# Nanobody mutations against a MoaD/ThiS family protein

The target is the MoaD/ThiS family protein of Thermosphaera aggregans.

Target sequence: MLCVKILPENAEKCFSVEKTLLKNLIERLKEDIEGYSILVLVNDKLVENYDAEIANADRVVVVKENIGG

Starting nanobody, numbered sequentially along the chain: QVQLVESGGGLVQPGGSLRLSCVASGFPFKIFAMNWFRQAPGKEREFVAGVGLFGGGTYYADSVKGRFTVSRDDAKNTVYLQMNSLKPEDTGVYYCKRGGSSTTGGLWGQGTQVTVSS

Predicted structure:
Amino acid sequence: MLCVKILPENAEKCFSVEKTLLKNLIERLKEDIEGYSILVLVNDKLVENYDAEIANADRVVVVKENIGG
Amino acid sequence: QVQLVESGGGLVQPGGSLRLSCVASGFPFKIFAMNWFRQAPGKEREFVAGVGLFGGGTYYADSVKGRFTVSRDDAKNTVYLQMNSLKPEDTGVYYCKRGGSSTTGGLWGQGTQVTVSS
């Protein structure tokens, strides 16, 4: 299971995949994050390249940003 | 190559209108928020307006609410800023910025000049 934490609501969404591109993961999260500005942290590092591959061992956090963005 | 290119700036009288465009290339546009910032001479760059990913919500600085409208067309990889009821205080260089990074880094356009003067 590849799981993603979404802040600030502290929700968790899990998917039955071993690995995926970050851009594809963001597409799967559409209903949770559409209309927001987000930051993506993988293993506590900001990831700006959404072609990056992530695996089920990685810790993924999506943060909904405040205005000013 | 990943880039943002702004256009549509110009000289306009107070009360006038301009529409800015920012064309994006080299990345999956719809999954990024897109923001407009501006910088007046001698001042720091400030947030103006933004639109969320997947064509969602819009956000505005208090100084432009009701006068400016931000929108996006994901099919054209373009974000727009419709500026109405322009004031001299709106004068500055307007920058398009891709979300998902800090304001001191990330992907910025080169800017387009907007001058509001009688």
């Amino acid at each position: 299971m590849l799981c993603v934490k979404i802040l600030p609501e502290n929700a968790e969404k899990c998917f039955s995949v071993e690995k995926t591109l970050l851009k594809n993961l963001i597409e799967r999260l559409k209903e949770d994050i559409e209309g927001y500005s987000i930051l993506v942290l993988v293993n506590d590092k900001l990831v700006e390249n959404y072609d990056a591959e992530i695996a089920n061992a990685d810790r993924v956090v999506v943060v909904k940003e405040n205005i000013g963005g | 190559q990943v880039q943002l290119v702004e256009s549509g700036g110009g000289l306009v009288q107070p009360g006038g209108s301009l529409r800015l465009s920012c064309v994006a290339s080299g990345f999956p546009f719809k999954i990024f928020a897109m923001n407009w910032f501006r910088q007046a001479p001698g001042k720091e760059r400030e947030f103006v307006a933004g639109v969320g990913l997947f064509g969602g919500g819009t956000y505005y600085a208090d100084s432009v609410k009701g006068r400016f409208t931000v929108s996006r067309d994901d099919a054209k990889n373009t974000v727009y800023l419709q500026m109405n009821s322009l004031k001299p205080e709106d004068t500055g260089v307007y920058y398009c910025k891709r979300g998902g990074s800090s304001t001191t880094g990330g992907l910025w356009g080169q800017g387009t000049q907007v001058t509001v003067s009688s």

All structures and binding effects are computed, not measured, and may be mistaken.

## Gly52→Tyr/Gly57→Gln

Both CDR2 glycines graze target Gly35, and Gly52 also grazes Tyr36. The predicted interaction suffers greatly relative to the starting design, which remains the parent. No reliable pose emerges, possibly because large side chains cannot fit so near the target backbone.

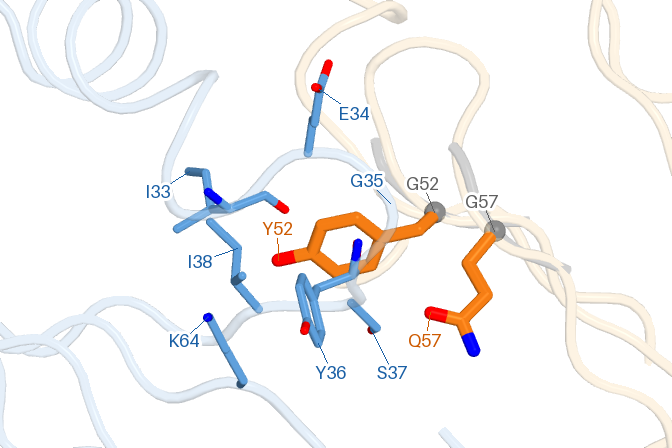
Gly52→Tyr/Gly57→Gln is overlaid on the parent's pose near target Gly35 and Tyr36, with old side chains gray, new ones orange and target residues blue. The close-ups each come from a single predicted structure, whose polar contacts are dashed; the description keeps to bonds found in a majority of the models.

## Phe54→Asn/Gly56→Leu

In CDR2, Phe54 rests against target Ile26, Glu27, Lys30, Ile33 and Glu34, while Gly56 skims Gly35. Predicted binding is sharply down. The variant cannot be placed confidently; small, polar asparagine probably cannot replace the ring's packing, and leucine may add crowding.

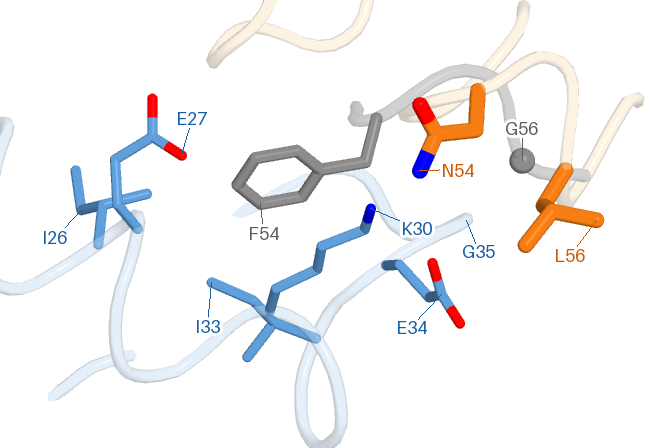
Phe54→Asn/Gly56→Leu is overlaid on the parent's pose near target Ile26, Lys30 and Gly35.

## Phe32→Ile/Asn35→His

In CDR1, Phe32 lies against target Tyr50, and Asn35 has no steady partner. When this variant is modeled, the complex is destabilized. Ile32 still meets Tyr50, and His35 hydrogen-bonds to target Ser37 and touches Ile67. These additions may not repay the loss of aromatic packing.

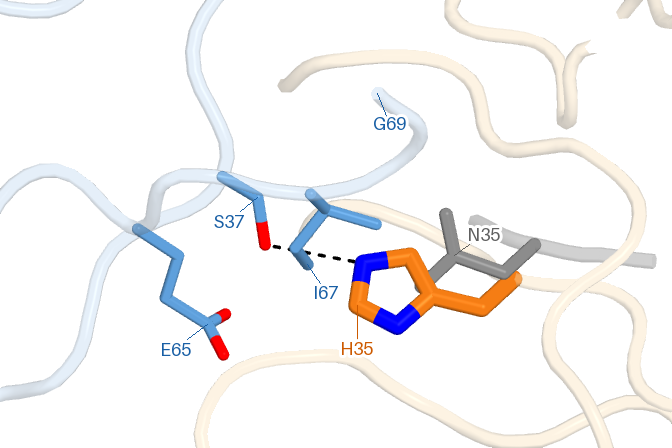
Asn35→His is shown with target Ser37 and Ile67.

## Lys30→Asp/Gly56→Ala

Binder Lys30, in CDR1, forms a salt bridge with target Glu27, and Gly56 skims target Gly35. The mutations greatly weaken the predicted interaction, leaving no dependable pose. Aspartate may repel Glu27, and even alanine may crowd Gly35.

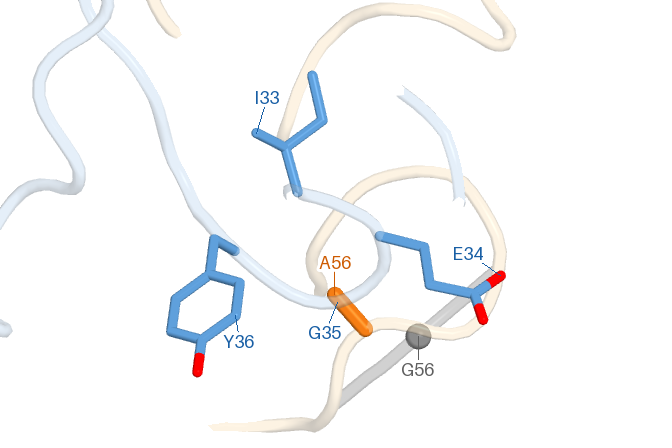
Gly56→Ala is overlaid on the parent's pose near target Glu34 and Gly35.

## Lys30→Arg/Phe32→Tyr

Binder Lys30 pairs with target Glu27, and Phe32 contacts target Tyr50. The predicted outcome is a gain, and this variant becomes the parent.

Arg30 keeps the salt bridge, despite lying near the like charge of target Lys30. Tyr32 retains the ring contact and adds hydrogen bonds to the backbone of target Glu48 and Tyr50. Its hydroxyl plausibly helps, although neither mutation is tested alone.

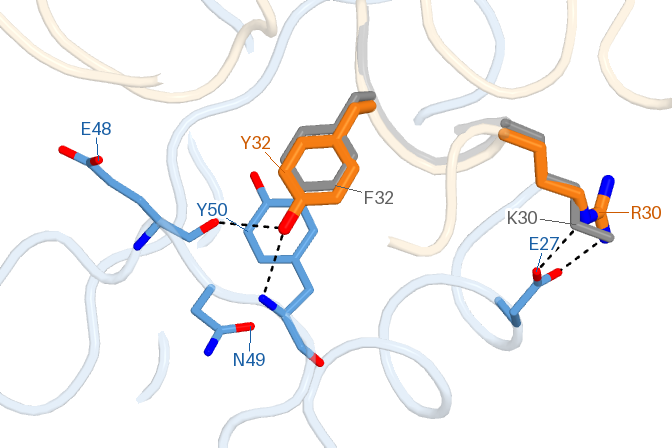
Lys30→Arg/Phe32→Tyr is shown with target Glu27, Glu48 and Tyr50.

## Gly52→Asp/Leu53→Pro

Binder Gly52 borders target Gly35 and Tyr36. Leu53 forms backbone-to-backbone hydrogen bonds with both and contacts Ile33, Glu34 and Ile38. The variant is expected to bind far more loosely than the parent. Its placement is uncertain. Proline lacks an amide hydrogen and could disrupt the backbone pairing, while aspartate may bury a charge.

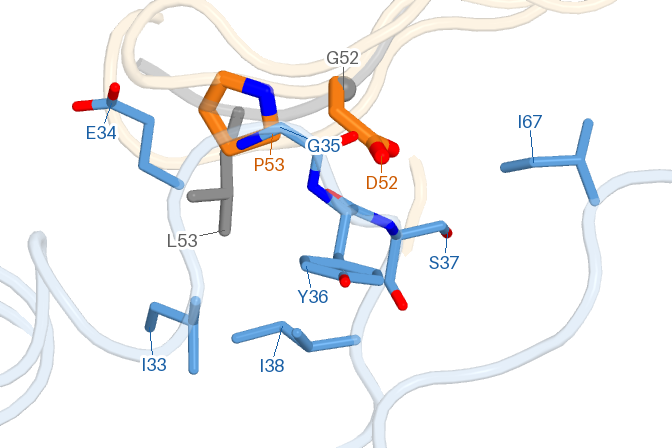
Gly52→Asp/Leu53→Pro is overlaid on the parent's pose near target Gly35, Tyr36 and Ile38.

## Ser101→Pro

Ser101, in CDR3, sits against target Glu48. The predicted interaction suffers. Pro101 contacts target Leu39 instead, suggesting that this hydrophobic contact does not offset losing the polar serine or stiffening the loop.

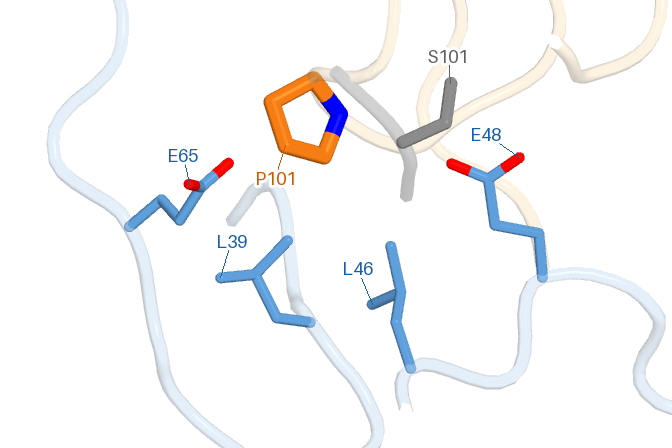
Ser101→Pro is shown with target Leu39 and Glu48.

## Tyr32→Leu/Tyr59→Val

Both binder tyrosines hydrogen-bond to target backbone, Tyr32 at Glu48 and Tyr50, and CDR2 Tyr59 at Gly35. Computed binding is steeply down.

Leu32 and Val59 keep contact with target Tyr50 and Ile67, respectively, but lose those bonds, a likely cause. The pose also shifts: binder Pro28 reaches Tyr50 and Gly100 hydrogen-bonds to Ser37, while binder Phe47 leaves Ile67 and Ser101 leaves Glu48.

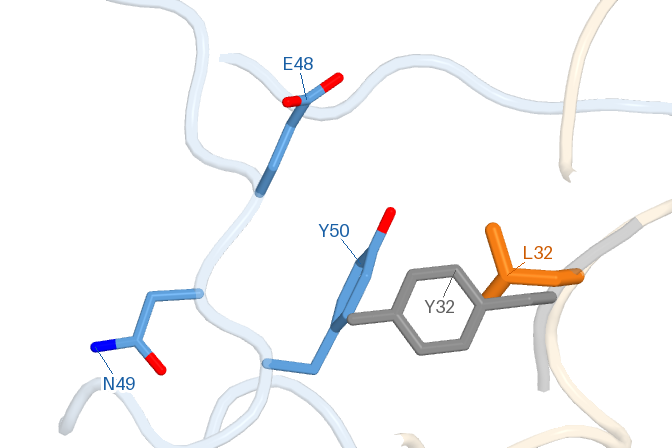
Tyr32→Leu is shown with target Glu48, Asn49 and Tyr50.

## Arg30→Glu

Binder Arg30 forms the salt bridge with target Glu27. With the charge reversed, the modeled complex is destabilized. Glu30 finds no steady partner, and neighboring Ile31 also loses Glu27. This single mutation supports a preference for positive charge here.

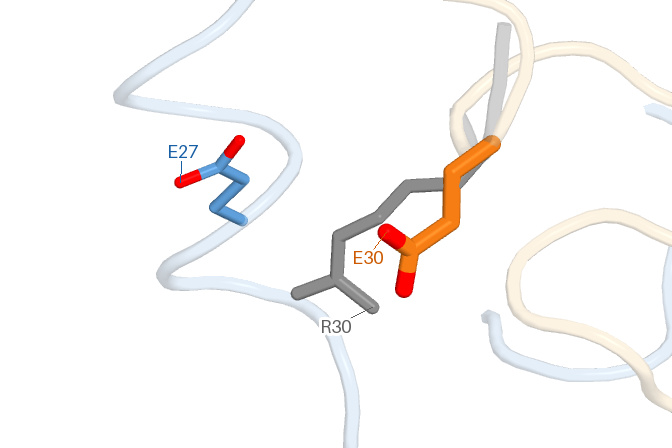
Arg30→Glu is shown with target Glu27.

## Gly56→Leu/Gly106→Tyr

Binder Gly56 lightly contacts target Gly35, and CDR3 Gly106 just reaches target Glu48. The pair severely weakens the predicted interaction. No convincing pose remains, perhaps because one or both sites lack room for bulk.

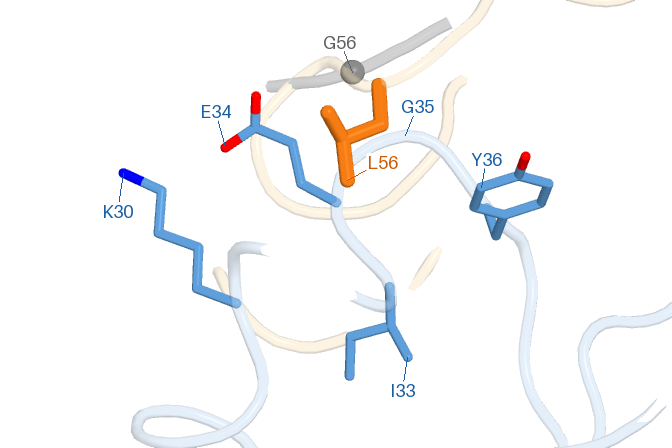
Gly56→Leu is overlaid on the parent's pose near target Glu34 and Gly35.

## Gly57→Thr/Tyr59→Phe

Binder Gly57 grazes target Gly35, while Tyr59 hydrogen-bonds to that residue's backbone and contacts Ile67. The predicted outcome is essentially no change, and the parent is kept. Thr57 settles against Gly35, and Phe59 retains Ile67 without the hydrogen bond. Either the hydroxyl matters little or threonine compensates.

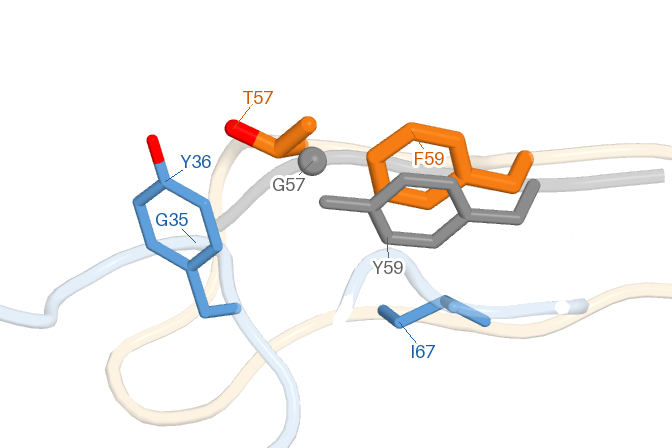
Gly57→Thr/Tyr59→Phe is shown with target Gly35, Tyr36 and Ile67.

## Arg30→Lys/Phe54→Leu

Binder Arg30 pairs with target Glu27, and Phe54 covers the helical surface around target Ile26 and Lys30. The variant is expected to bind much more loosely, and its pose is unresolved. Because lysine supports the starting complex, suspicion falls mainly on losing the ring.

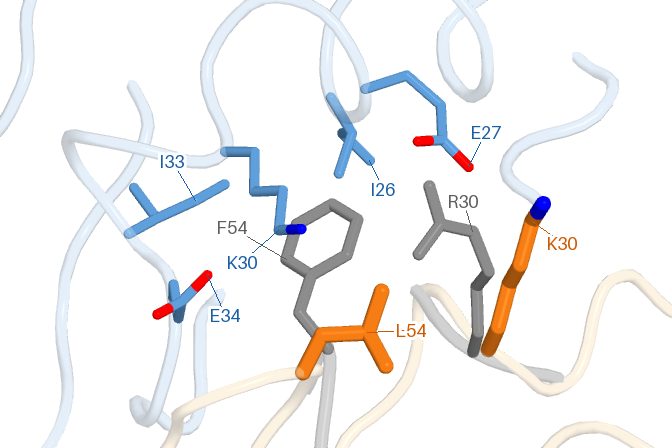
Arg30→Lys/Phe54→Leu is overlaid on the parent's pose near target Ile26, Glu27 and Lys30.

## Thr103→Leu

Thr103, in CDR3, has no consistent target contact. The predicted interaction benefits, and the mutation is carried forward. Leu103 has no steady partner either, although binder Gly55 gains a backbone-to-backbone hydrogen bond with target Gly35. Local contacts do not explain the gain, which may be indirect.

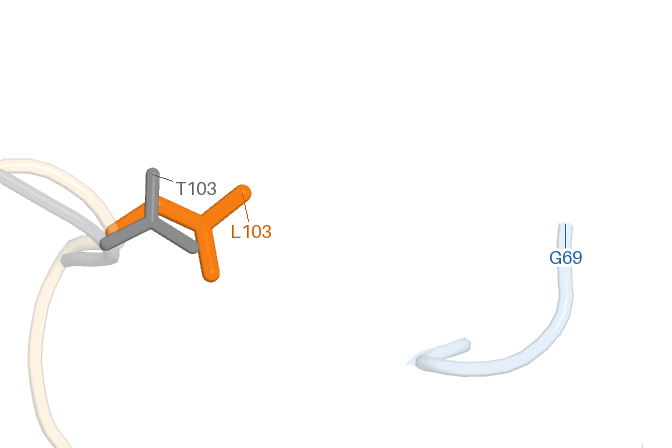
Thr103→Leu is shown with target Gly69.

## Ile31→Val/Phe54→Asp

CDR1 Ile31 nestles among target Lys23, Ile26, Glu27 and Tyr50, and binder Phe54 shares Ile26 and Glu27. Predicted binding is far down, with no trustworthy pose. Aspartate probably suits neither hydrophobic Ile26 nor acidic Glu27, and the shorter valine may loosen packing.

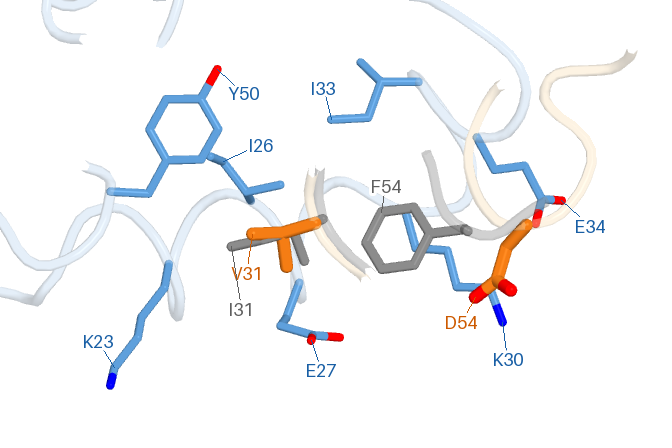
Ile31→Val/Phe54→Asp is overlaid on the parent's pose near target Ile26, Glu27 and Tyr50.

## Tyr59→Trp/Leu103→Asp

Binder Tyr59 hydrogen-bonds to the backbone of target Gly35, while Leu103 lacks a steady contact. The computed outcome is a gain, and both mutations enter the parent.

Trp59 gives up that bond and spreads over target Tyr36, Ser37 and Ile67. Asp103 remains unengaged, and framework Phe47 loses target Gly68. The broader ring is a plausible reason, but its effect is not isolated.

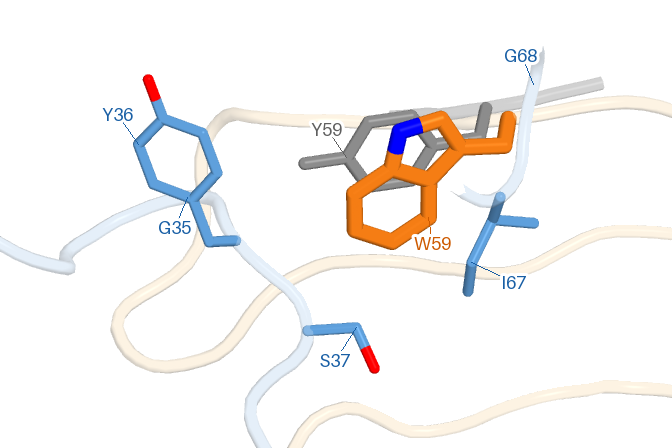
Tyr59→Trp is shown with target Tyr36, Ser37 and Ile67.

## Phe54→Leu/Trp59→Tyr

Binder Phe54 contacts target Ile26, Glu27, Lys30 and Glu34, and Trp59 covers Tyr36, Ser37 and Ile67. The mutations greatly weaken the predicted interaction and leave the pose uncertain. Tyr59 is compatible with earlier complexes, again suggesting that leucine cannot replace the flat face of Phe54.

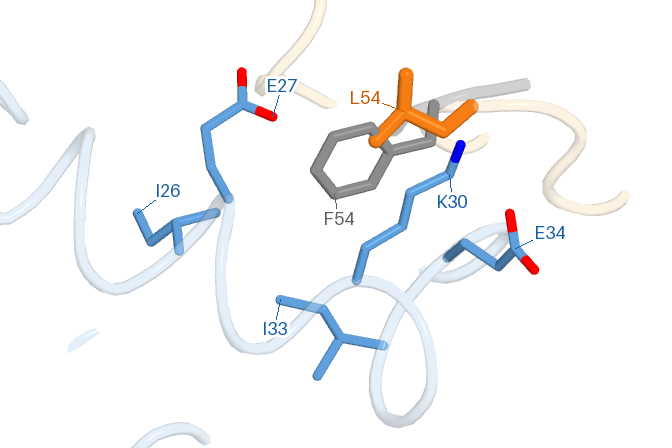
Phe54→Leu is overlaid on the parent's pose near target Ile26, Lys30 and Glu34.

## Leu53→His/Gly100→Val

Binder Leu53 lies against target Ile33, Tyr36 and Ile38, while CDR3 Gly100 skirts Ile38, Leu39, Leu46, Val47, Glu48 and Tyr50. The predicted outcome is a large loss, without a reliable pose. Polar histidine may suit the hydrophobic patch poorly, and valine may not fit where glycine does.

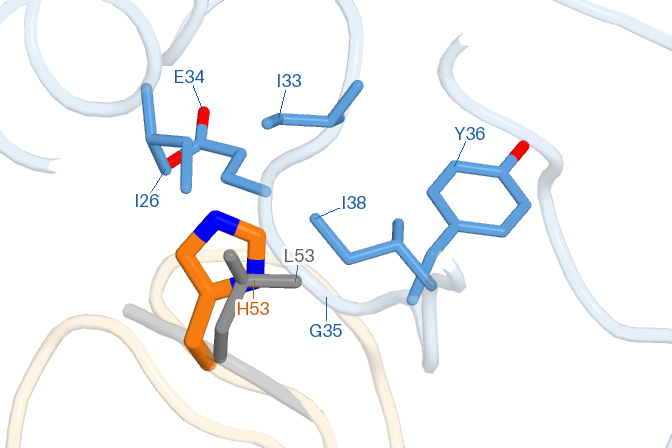
Leu53→His is overlaid on the parent's pose near target Ile33, Tyr36 and Ile38.

## Ala33→Val/Phe54→Val

CDR1 Ala33 abuts target Ser37, and binder Phe54 lies on the helical surface. The variant is expected to bind far more loosely and has no clear placement. Valine is probably too short at position 54 and may be too bulky at 33.

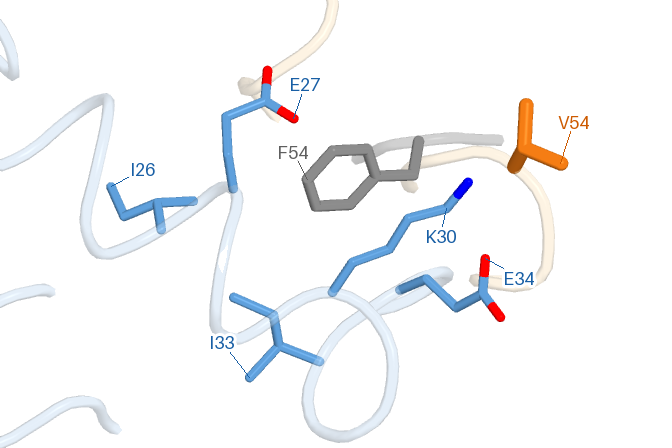
Phe54→Val is overlaid on the parent's pose near target Ile26, Glu27 and Lys30.

## Tyr32→Arg/Gly52→Val

Binder Tyr32 engages target Glu48 and Tyr50, and Gly52 brushes Gly35 and Tyr36. The predicted interaction suffers heavily, and no dependable pose results. Lost aromatic packing, crowding at position 52 or both could be responsible.

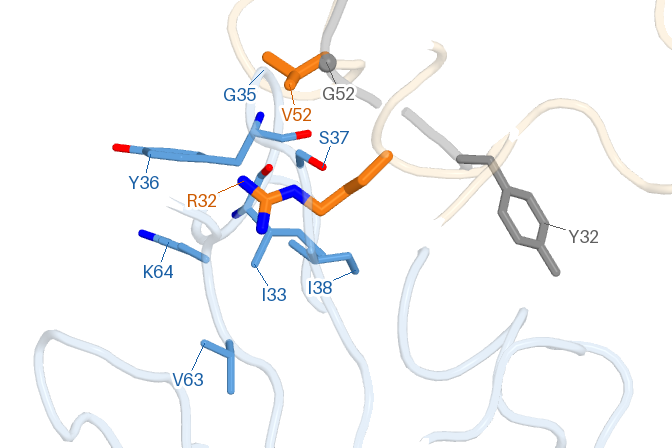
Tyr32→Arg/Gly52→Val is overlaid on the parent's pose near target Gly35, Tyr36 and Ser37.

## Lys30→Arg/Phe32→Tyr/Tyr59→Trp/Thr103→Asp

The best design overall carries these mutations. It has a confidently modeled interface and is predicted to bind far better than the starting nanobody.

Final sequence: QVQLVESGGGLVQPGGSLRLSCVASGFPFRIYAMNWFRQAPGKEREFVAGVGLFGGGTWYADSVKGRFTVSRDDAKNTVYLQMNSLKPEDTGVYYCKRGGSSDTGGLWGQGTQVTVSS

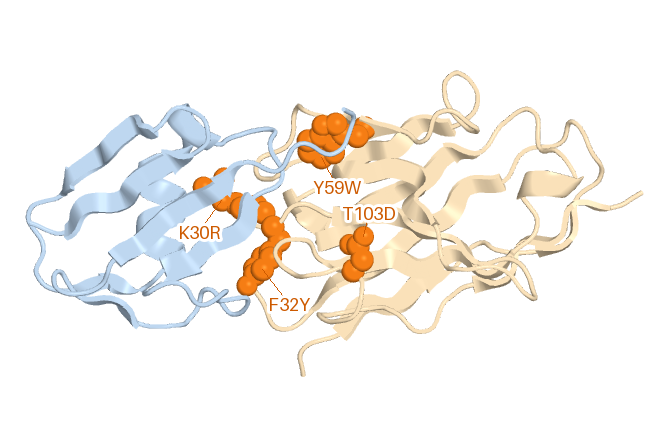
The final complex shows the target in pale blue, the binder in pale orange and side chains that differ from the start as orange spheres.

In CDR1, the predictions favor a positive residue at 30 facing target Glu27, hydrophobic Ile31 beside it, and tyrosine at 32 to pack against target Tyr50 and bond to nearby backbone. In CDR2, they favor Leu53 for hydrophobic packing and backbone pairing, phenylalanine at 54 on the helical surface, and a broad aromatic at 59 over target Tyr36, Ser37 and Ile67. In CDR3, serine is preferred to proline at 101, while contacts give no rule for 103.

The predictions argue against negative charge at binder position 30 and against removing the rings at 32, 54 or 59. They also disfavor proline or histidine at 53 and enlarging the closely placed glycines, particularly 52 and 56. Except for the charge reversal, these warnings rest on paired mutations, so individual contributions remain inferred.